A protein surface that mixes oily side chains with charged and polar ones poses an awkward problem: a binder has to cover the first kind without leaving the second stranded away from water. The site in this case, a mostly helical patch bordered by strands, belonged to an antibiotic biosynthesis monooxygenase from Propionibacteriales, and the binder was a nanobody. Every structure and outcome here reflects a prediction model's opinion of the interface, with nothing measured at the bench.

The target, possibly one domain of the full protein: MFVQVVRGVVADPAATFARLDDWLERLAPGAAGWLGTTAGVTADGELVSFVRFASAADARRSSDRVEQGLWWAGSVLLFTGDVVFDNYDDVELVGDGGADGAGTVEVLLGRTRRGRSAQELGARLAALTADPATGAIGGLLGHHDDGQFTHALWFCRSVSARAEPVLDPRSLRAGRLVGVDVRVLRLQSLWFGSPERAGRPA

The starting nanobody: EVQLVESGGGLVQAGGSLRLFCAASGFTISDNVMAWLRQAPGKRREWVALINKQGQTEYADSVKDRFTISRDNAKNTVSLQMNSLKPEDTAIYFCARIDETRKPLWGQGTQVTVSS

The two are predicted to dock like this:
Amino acid sequence: MFVQVVRGVVADPAATFARLDDWLERLAPGAAGWLGTTAGVTADGELVSFVRFASAADARRSSDRVEQGLWWAGSVLLFTGDVVFDNYDDVELVGDGGADGAGTVEVLLGRTRRGRSAQELGARLAALTADPATGAIGGLLGHHDDGQFTHALWFCRSVSARAEPVLDPRSLRAGRLVGVDVRVLRLQSLWFGSPERAGRPA
Amino acid sequence: EVQLVESGGGLVQAGGSLRLFCAASGFTISDNVMAWLRQAPGKRREWVALINKQGQTEYADSVKDRFTISRDNAKNTVSLQMNSLKPEDTAIYFCARIDETRKPLWGQGTQVTVSS
């Protein structure tokens, strides 16, 4: 499975979600291998989007469509600064990876320390959600050979808002598993798209 | 250094023509999605023309049949031929790399002014 993570500050989250609605209605029916998209905005206006494909080849094929390029050309103008892309070929799912029914999303991103493996990171992250009362309903972990990673968890909307994130980097740093630059993001405004929802009227 | 530099802008009378050029350094334009955008006074920046990696082109409705985007892979340049210019085409024109697998890159822009 392939995941593209797109991040950047947007001035107008509603306009950004309208662009995603347009993609879902017009382009998603032709996006072979697309498995779904989860997106949200932090309190300080950073969009984070997780675009899932069955393979990197499917993602490349979608990216090479003229209509995809047109859609992106209009959408890139909504960002007020830099846009960051992190692409992962090596992805592990929590549950089926879908986010339908989620009320909150937590994102952990950074780099493992040298000599630490994706398997060690995955096992440690899984331990953070071992208690079912945590309410994690899905997620993903993308990892590069150079140790760069992104982990996202979707929590069901019936779980009360927490003061502290479930993806707490302090225990991971204490175990010397991740670098000091690890960030936790909490997405407050959420958008979801899936092949089951593609082509439906708004 | 990765850079885009626009040239060829200027003052032209309505009905006239201009050709804009965009020189890329630090990357290969044929490996990327390249575009022209414009920003008229008091308006938001808008998309004008696009050429993808396969050489397929698309245009905004307002410029279709009047403007032509092309690239010269040997010179590593993108150009915009603008014919039948109208006062509404008055804007700063920007060359951009907008491939969604890479960080967007913009030039500084070149001014086009179309007088009636």
């Amino acid at each position: 499975m392939f995941v593209q993570v797109v991040r950047g500050v947007v001035a107008d989250p509603a306009a950004t979600f309208a662009r995603l609605d347009d993609w879902l209605e017009r382009l998603a029916p032709g996006a072979a291998g697309w498995l779904g998209t989860t997106a949200g905005v932090t309190a300080d206006g950073e969009l984070v989007s997780f675009v899932r494909f069955a393979s990197a080849a499917d993602a490349r094929r979608s990216s090479d469509r003229v209509e995809q390029g047109l859609w992106w050309a209009g959408s890139v103008l909504l960002f007020t600064g830099d846009v960051v892309f992190d692409n992962y070929d090596d992805v592990e799912l929590v549950g089926d990876g879908g986010a339908d029914g989620a009320g909150t999303v937590e994102v952990l991103l950074g780099r493992t320390r040298r000599g630490r493996s994706a398997q060690e990171l995955g096992a440690r992250l899984a331990a953070l959600t071992a208690d079912p009362a945590t309410g994690a309903i899905g997620g993903l972990l993308g990892h590069h050979d150079d140790g760069q990673f992104t982990h996202a968890l979707w929590f069901c909307r019936s779980v009360s808002a927490r003061a502290e994130p479930v993806l707490d980097p302090r225990s991971l740093r204490a175990g010397r598993l991740v670098g000091v630059d690890v960030r936790v993001l909490r997405l407050q405004s959420l958008w979801f798209g899936s092949p089951e929802r593609a082509g439906r009227p708004a | 250094e990765v850079q885009l530099v626009e040239s060829g802008g200027g003052l032209v009378q309505a009905g006239g023509s201009l050709r804009l050029f965009c020189a890329a350094s630090g990357f290969t334009i044929s490996d990327n999605v390249m575009a022209w955008l414009r920003q008229a006074p008091g308006k938001r920046r808008e998309w004008v023309a696009l050429i993808n990696k396969q050489g397929q082109t698309e245009y905004a409705d307002s410029v279709k049949d009047r403007f032509t985007i092309s690239r010269d892979n040997a010179k590593n340049t993108v150009s915009l031929q603008m014919n039948s210019l109208k006062p509404e085409d008055t804007a700063i024109y920007f060359c951009a790399r907008i491939d969604e697998t890479r960080k967007p890159l913009w030039g500084q822009g070149t001014q086009v002014t179309v007088s009636s």

Residues are numbered sequentially along each chain, without an antibody numbering scheme. At the start, the nanobody's framework residues Leu37, Arg45, Trp47 and Trp106 rested on a hydrophobic stretch of the target comprising Leu70, Ala73, Val76 and Leu77. Its CDR2 loop faced target residues Asp64 to Leu70, while CDR3 reached across target Trp72 toward Val83 and Phe85. Each candidate was made from the current lead, initially this starting design, and compared with it.

The first candidate, p.Leu50Ser + p.Arg102Met + p.Pro104Val, scored far below the lead. Leu50 in CDR2 had lain against target Gly69 and Leu70. In CDR3, Arg102 had grazed target Phe85, and Pro104 had rested on target Val76 and Val83. Serine offers little hydrophobic surface and valine lacks proline's ring, but with no reliable placement for the variant, the mutations could not be judged separately.

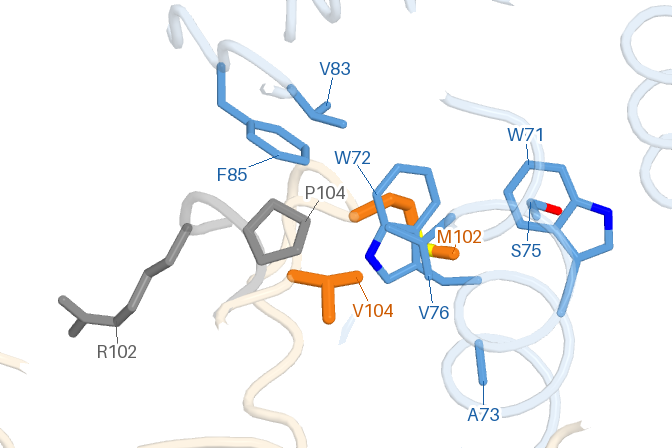
p.Pro104Val and p.Arg102Met, laid onto the earlier pose near target Val76, Val83 and Phe85, with old side chains gray, new ones orange and target residues blue. Throughout, dashed lines are the polar contacts of just the one model drawn; some don't hold up in repeat predictions, and the text doesn't count them.

With p.Glu100Thr, the nanobody was far less likely to bind, by the model. Its Glu100, in CDR3, had fitted among target Ser63, Gln68, Trp72 and Phe85 and hydrogen-bonded to Gln68. The shorter, branched threonine may have reproduced neither the fit nor the bond, although the model settled on no pose that could show this.

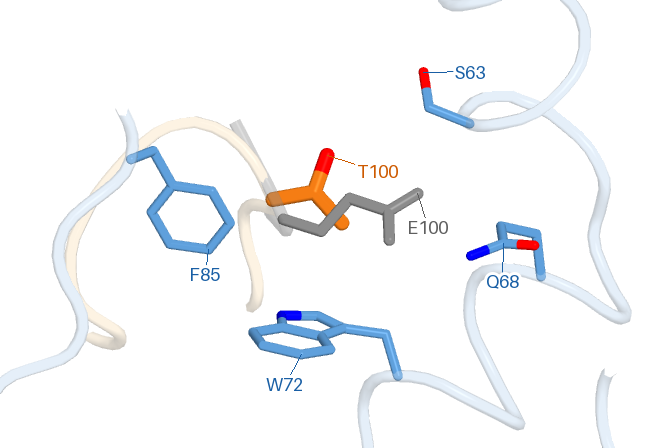
p.Glu100Thr beside target Ser63, Gln68, Trp72 and Phe85.

On its own, p.Pro104Val also scored far below the lead, with no dependable pose. Valine is hydrophobic enough to suit target Val76 and Val83, so the loss probably concerned shape: proline restricts the backbone and may have held CDR3 against that pair. This mutation alone was enough to reproduce the first candidate's drop.

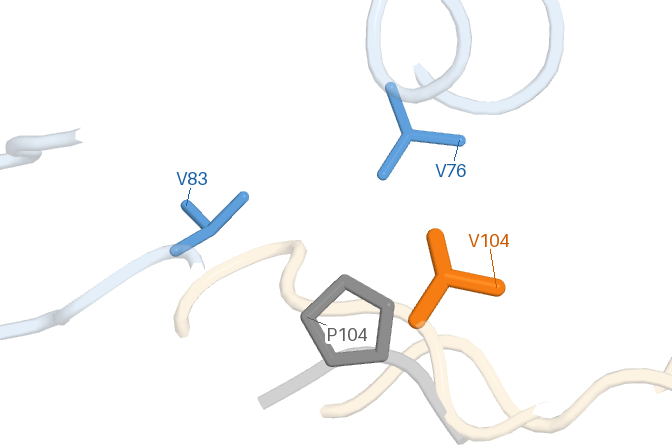
p.Pro104Val, laid onto the earlier pose beside target Val76 and Val83.

The model rated p.Asp99Ile far less likely to bind and could not place it with confidence. The nanobody's Asp99 had only brushed target Trp72, so lost contacts explained little. Aspartate often supports turns, and it may have been shaping CDR3.

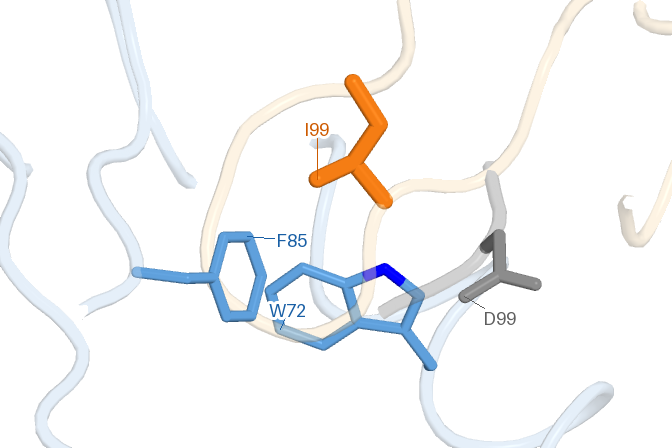
p.Asp99Ile, laid onto the earlier pose near target Trp72 and Phe85.

Next came p.Asp99Ile + p.Thr101Ser + p.Pro104Ser, which scored far below the lead and had no trustworthy pose. It repeated the isoleucine, removed the proline from target Val76 and Val83, and trimmed a CDR3 threonine that had skimmed target Gln4, Ser63 and Phe85. Since the isoleucine had been costly alone, little could be learned about either serine.

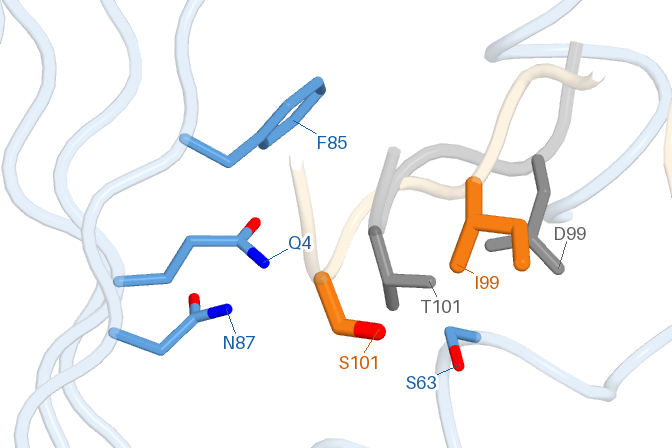
p.Thr101Ser and p.Asp99Ile near target Gln4, Ser63, Phe85 and Asn87.

The combination p.Gln54Lys + p.Glu100Gln + p.Lys103Trp was much less likely to bind, by the model. Gln54 in CDR2 had been at the fringe of target Asp64, Glu100 had bonded to target Gln68, and Lys103 in CDR3 had formed a salt bridge with target Asp82. Tryptophan cannot make that bridge, but all three mutations altered charge, and no clear pose emerged to tell them apart.

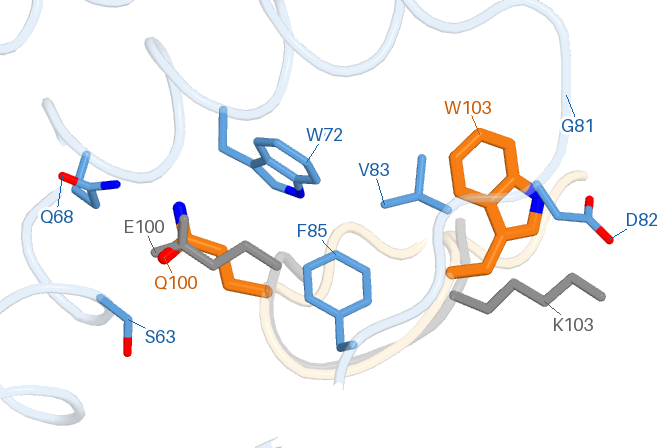
p.Glu100Gln and p.Lys103Trp near target Gln68, Trp72, Asp82 and Phe85.

In CDR2, p.Leu50Phe scored far below the lead. The leucine had sat against target Gly69 and Leu70, where the glycine lets a side chain come close to the helix backbone. A rigid aromatic ring may have fitted that space poorly, though the variant's position was too uncertain to confirm it.

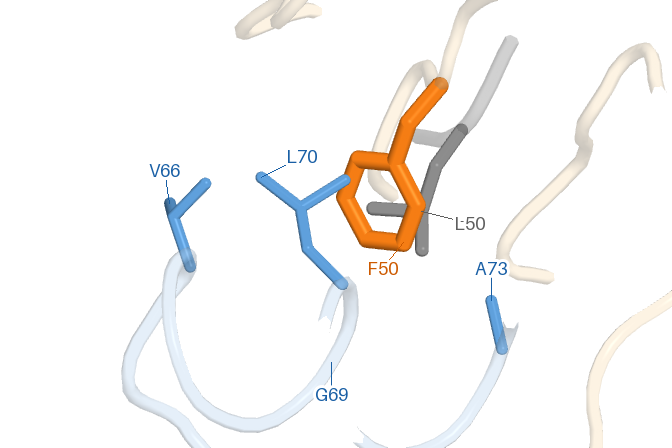
p.Leu50Phe facing target Val66, Gly69, Leu70 and Ala73.

For p.Thr101Arg, the score was about level with the lead's. Where the nanobody's threonine had made only glancing contacts, arginine reached target Phe2, but also brought its positive charge close to target Arg60. Added packing and repulsion may have cancelled out, and the starting design remained the lead.

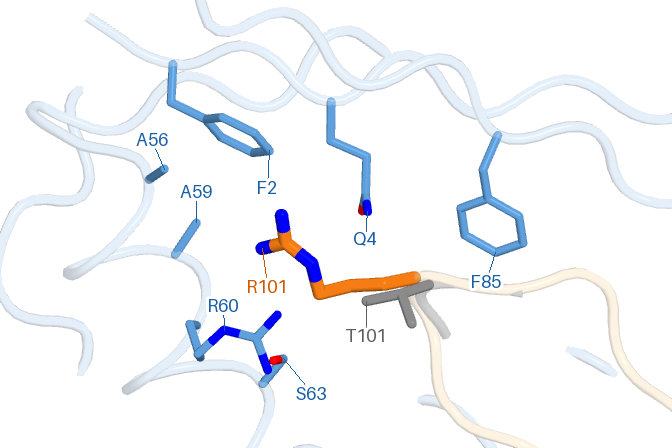
p.Thr101Arg near target Phe2, Arg60, Ser63 and Phe85.

The p.Glu100Leu candidate was far less likely to bind, by the model, and lacked a credible pose. Leucine might seem a natural partner for target Trp72 and Phe85, but its side chain cannot hydrogen-bond to target Gln68. Hydrophobicity alone apparently did not satisfy this partly polar spot.

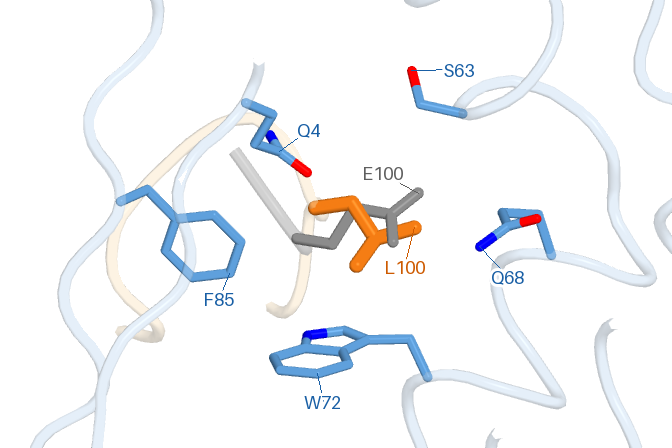
p.Glu100Leu among target Gln4, Ser63, Gln68, Trp72 and Phe85.

With p.Glu58Arg, the design scored above the lead and replaced it. The CDR2 glutamate had touched target Val66 and Leu70. Arginine kept the Val66 contact and formed a salt bridge with target Glu67. Putting a positive charge near that acid plausibly outweighed losing the Leu70 contact, along with one between framework Trp47 and target Ala73.

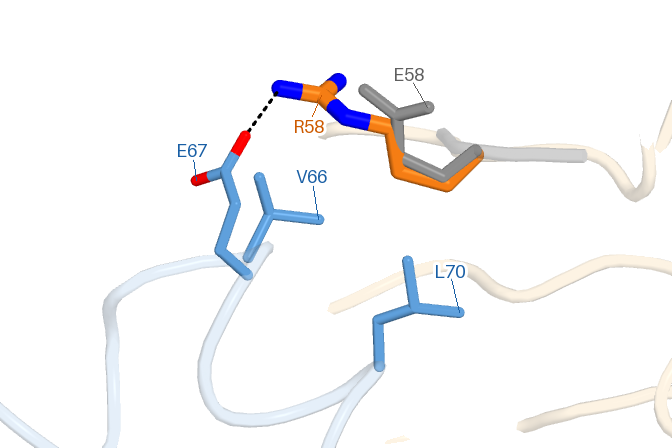
p.Glu58Arg beside target Val66, Glu67 and Leu70.

Added to that design, p.Thr101Asp was more likely to bind, by the model, and became the current lead. The nanobody's threonine had lightly touched target Phe85 and Asn87, and aspartate did the same while also brushing target Gln4. Such faint contacts did not explain the gain, though an effect on loop shape or local charge was possible.

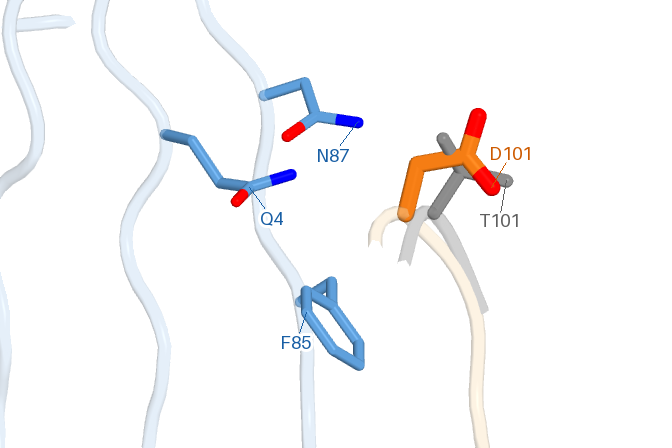
p.Thr101Asp near target Gln4, Phe85 and Asn87.

The candidate p.Asn52His + p.Arg58Tyr + p.Glu100Pro scored above the current lead, and all three mutations were carried forward. In CDR2, histidine kept asparagine's contact with target Val66, while tyrosine gave up the Glu67 salt bridge and covered target Val66 and Leu70. In CDR3, proline sat against target Ser63, Gln68 and Trp72, without the hydrogen bonds that Glu100 had made to target Gln68 and, through a backbone link, Gln4.

Elsewhere, the nanobody's Asp101 settled against target Ser63, while its Trp47, Leu50 and Gln56 lost their contacts with target Leu70, Gly69 and Val66, respectively. Better hydrophobic cover and a stiffer loop could have compensated, but no single mutation could be credited. The bond to Gln68 was evidently dispensable in this setting.

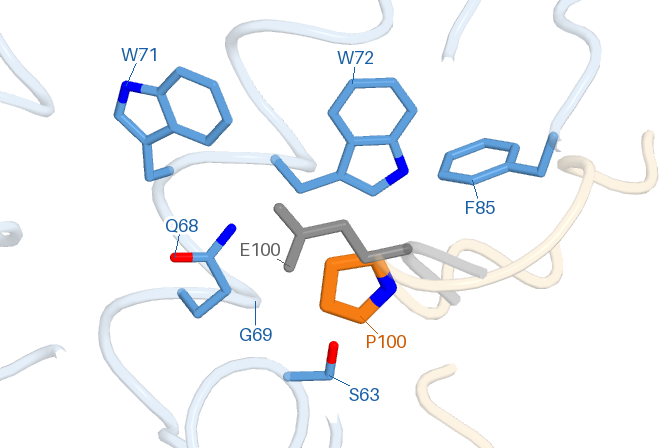
p.Glu100Pro beside target Ser63, Gln68, Trp72 and Phe85.

Against this new lead, p.Lys53Glu + p.Asp99Tyr + p.Pro100Leu scored far lower and could not be placed reliably. Lys53 in CDR2 had formed a salt bridge with target Asp64, so glutamate there would set acid against acid. The other mutations put bulky side chains into CDR3 near target Trp72, and any of the three could have contributed.

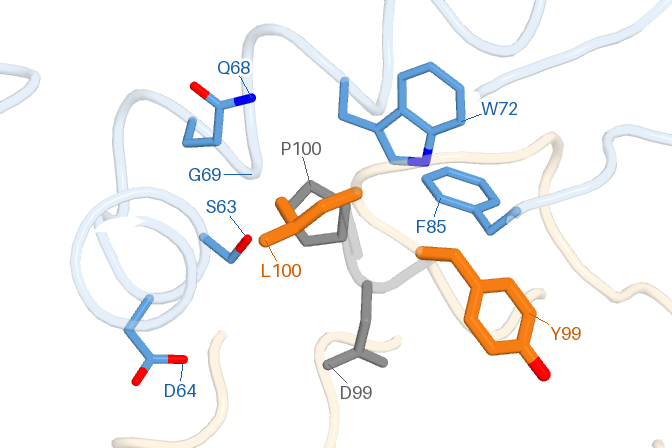
p.Pro100Leu and p.Asp99Tyr, laid onto the earlier pose near target Ser63, Gln68 and Trp72.

By the model, p.His52Asp + p.Pro100Arg + p.Asp101Thr was far less likely to bind. It placed a charge where the histidine had met target Val66 and a long, flexible side chain where the proline had met target Trp72. It also replaced Asp101, which in the lead lay on target Ser63 and made a backbone hydrogen bond with target Asn87. With the pose unresolved, the cause stayed open.

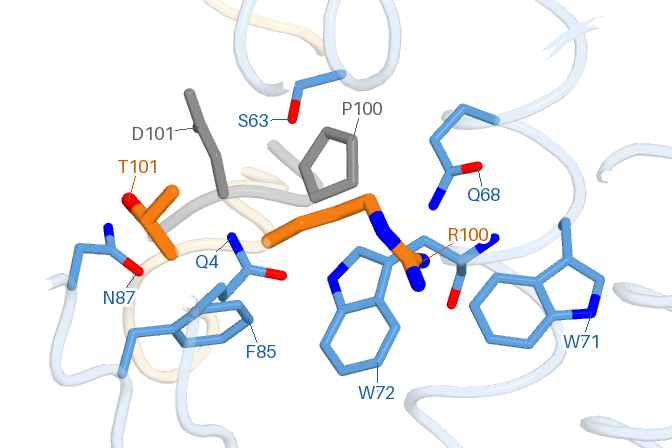
p.Pro100Arg and p.Asp101Thr, laid onto the earlier pose near target Ser63, Gln68, Trp72 and Asn87.

The score for p.Tyr58Lys + p.Pro100Glu + p.Arg102Gly fell far below the lead's, and no convincing pose was found. Lysine removed the ring covering target Val66 and Leu70, and glycine replaced a light touch on target Phe85. Glutamate at position 100 had served earlier leads, but exchanging a proline while introducing a glycine may have left CDR3 too flexible.

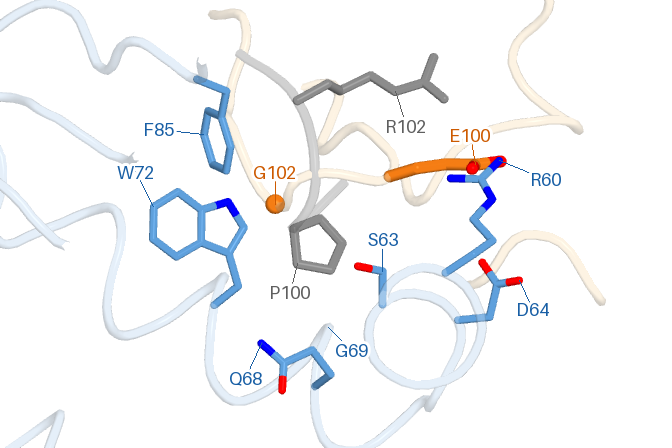
p.Pro100Glu and p.Arg102Gly, laid onto the earlier pose near target Ser63, Gln68, Trp72 and Phe85.

Then p.Lys53Tyr + p.Asp99Asn + p.Asp101Ser came out far less likely to bind, by the model, although it kept a pose. Tyrosine packed against target Asp64 and hydrogen-bonded to it in place of the salt bridge, and asparagine still grazed target Trp72. Serine bonded to target Ser63, but the backbone link to target Asn87 disappeared, as did the nanobody's Pro100 contact with Ser63.

The nanobody also regained contacts from Trp47 to target Leu70 and Gln56 to target Val66, plus the salt bridge from Lys103 to target Asp82. These did not rescue it, suggesting that the lost interactions or the loop's conformation mattered more.

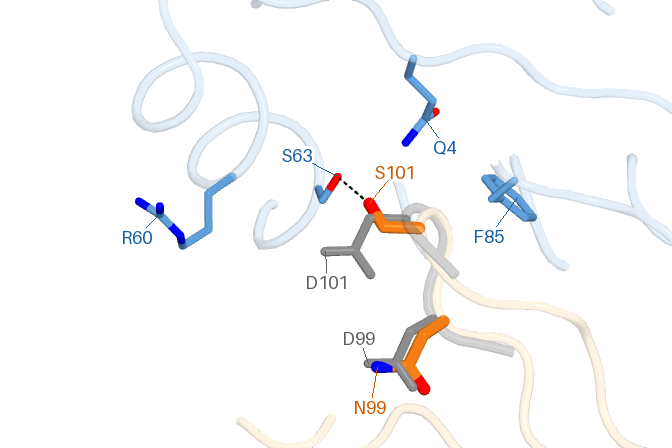
p.Asp101Ser and p.Asp99Asn near target Gln4, Arg60, Ser63 and Phe85.

The single mutation p.Arg102Asn scored below the current lead. Both side chains only skimmed target Phe85, so the contacts offered no explanation. Arginine's charge or its influence on CDR3 may have helped.

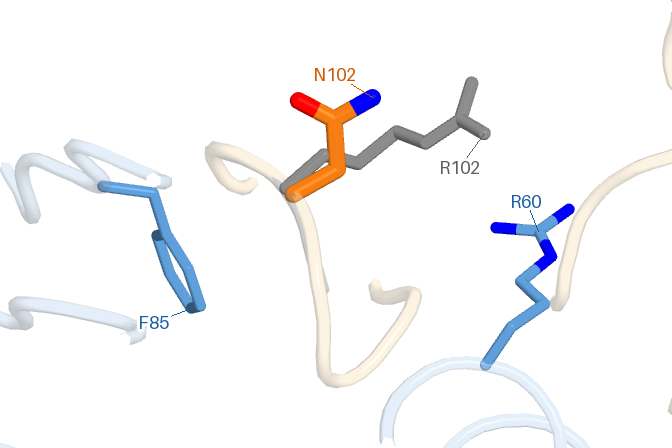
p.Arg102Asn near target Arg60 and Phe85.

With p.Ile98Phe + p.Asp101Asn + p.Lys103Arg, the nanobody was far less likely to bind, by the model, and had no secure pose. Ile98 in CDR3 had rested on the small target Ala73, where phenylalanine may have been too bulky. Asparagine neutralized the residue beside target Ser63 and Asn87, and arginine replaced a lysine that just reached target Val83 and Phe85. Their separate effects were unknown.

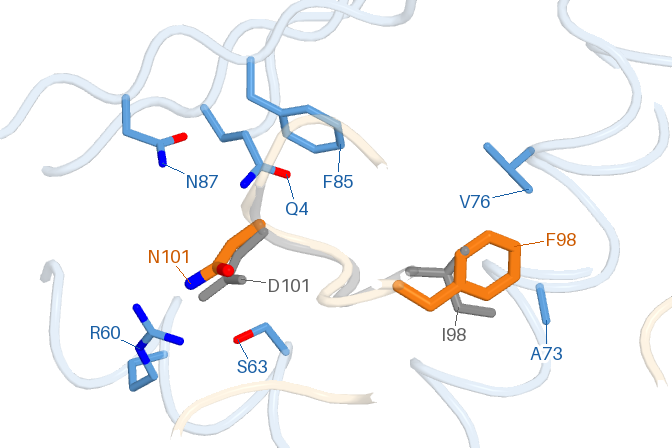
p.Ile98Phe and p.Asp101Asn near target Ser63, Ala73, Val76 and Asn87.

The best design overall carried p.Asn52His + p.Glu58Tyr + p.Glu100Pro + p.Thr101Asp. It scored far above the start and had a confidently predicted interface.

Its sequence: EVQLVESGGGLVQAGGSLRLFCAASGFTISDNVMAWLRQAPGKRREWVALIHKQGQTYYADSVKDRFTISRDNAKNTVSLQMNSLKPEDTAIYFCARIDPDRKPLWGQGTQVTVSS

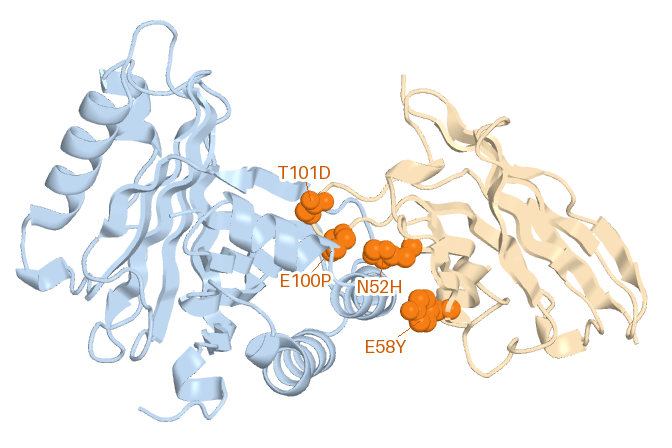
The whole final complex, with the target pale blue, the nanobody pale orange and the side chains that differ from the start as orange spheres.

For this target, the predictions favored hydrophobic cover along the helical patch: nanobody Leu37 on target Leu77, Ile98 on Ala73, and Pro104 on Val76 and Val83. In CDR2, they favored His52 on target Val66 and, at position 58, either tyrosine over target Val66 and Leu70 or arginine paired with target Glu67. Every lead kept the positive Lys53 opposite target Asp64, though it was never tested alone. In CDR3, the preferred arrangement put a compact Pro100 against target Ser63, Gln68 and Trp72, followed by Asp101 near target Ser63 and Asn87.

The clearest things to avoid, by the model, were phenylalanine at nanobody position 50, isoleucine at 99, threonine or leucine at 100, valine at 104 and, less severely, asparagine at 102. Asp99 and Arg102 scarcely touched the target, yet the predictions favored keeping both, perhaps because they supported the loop that carried so much of the interface.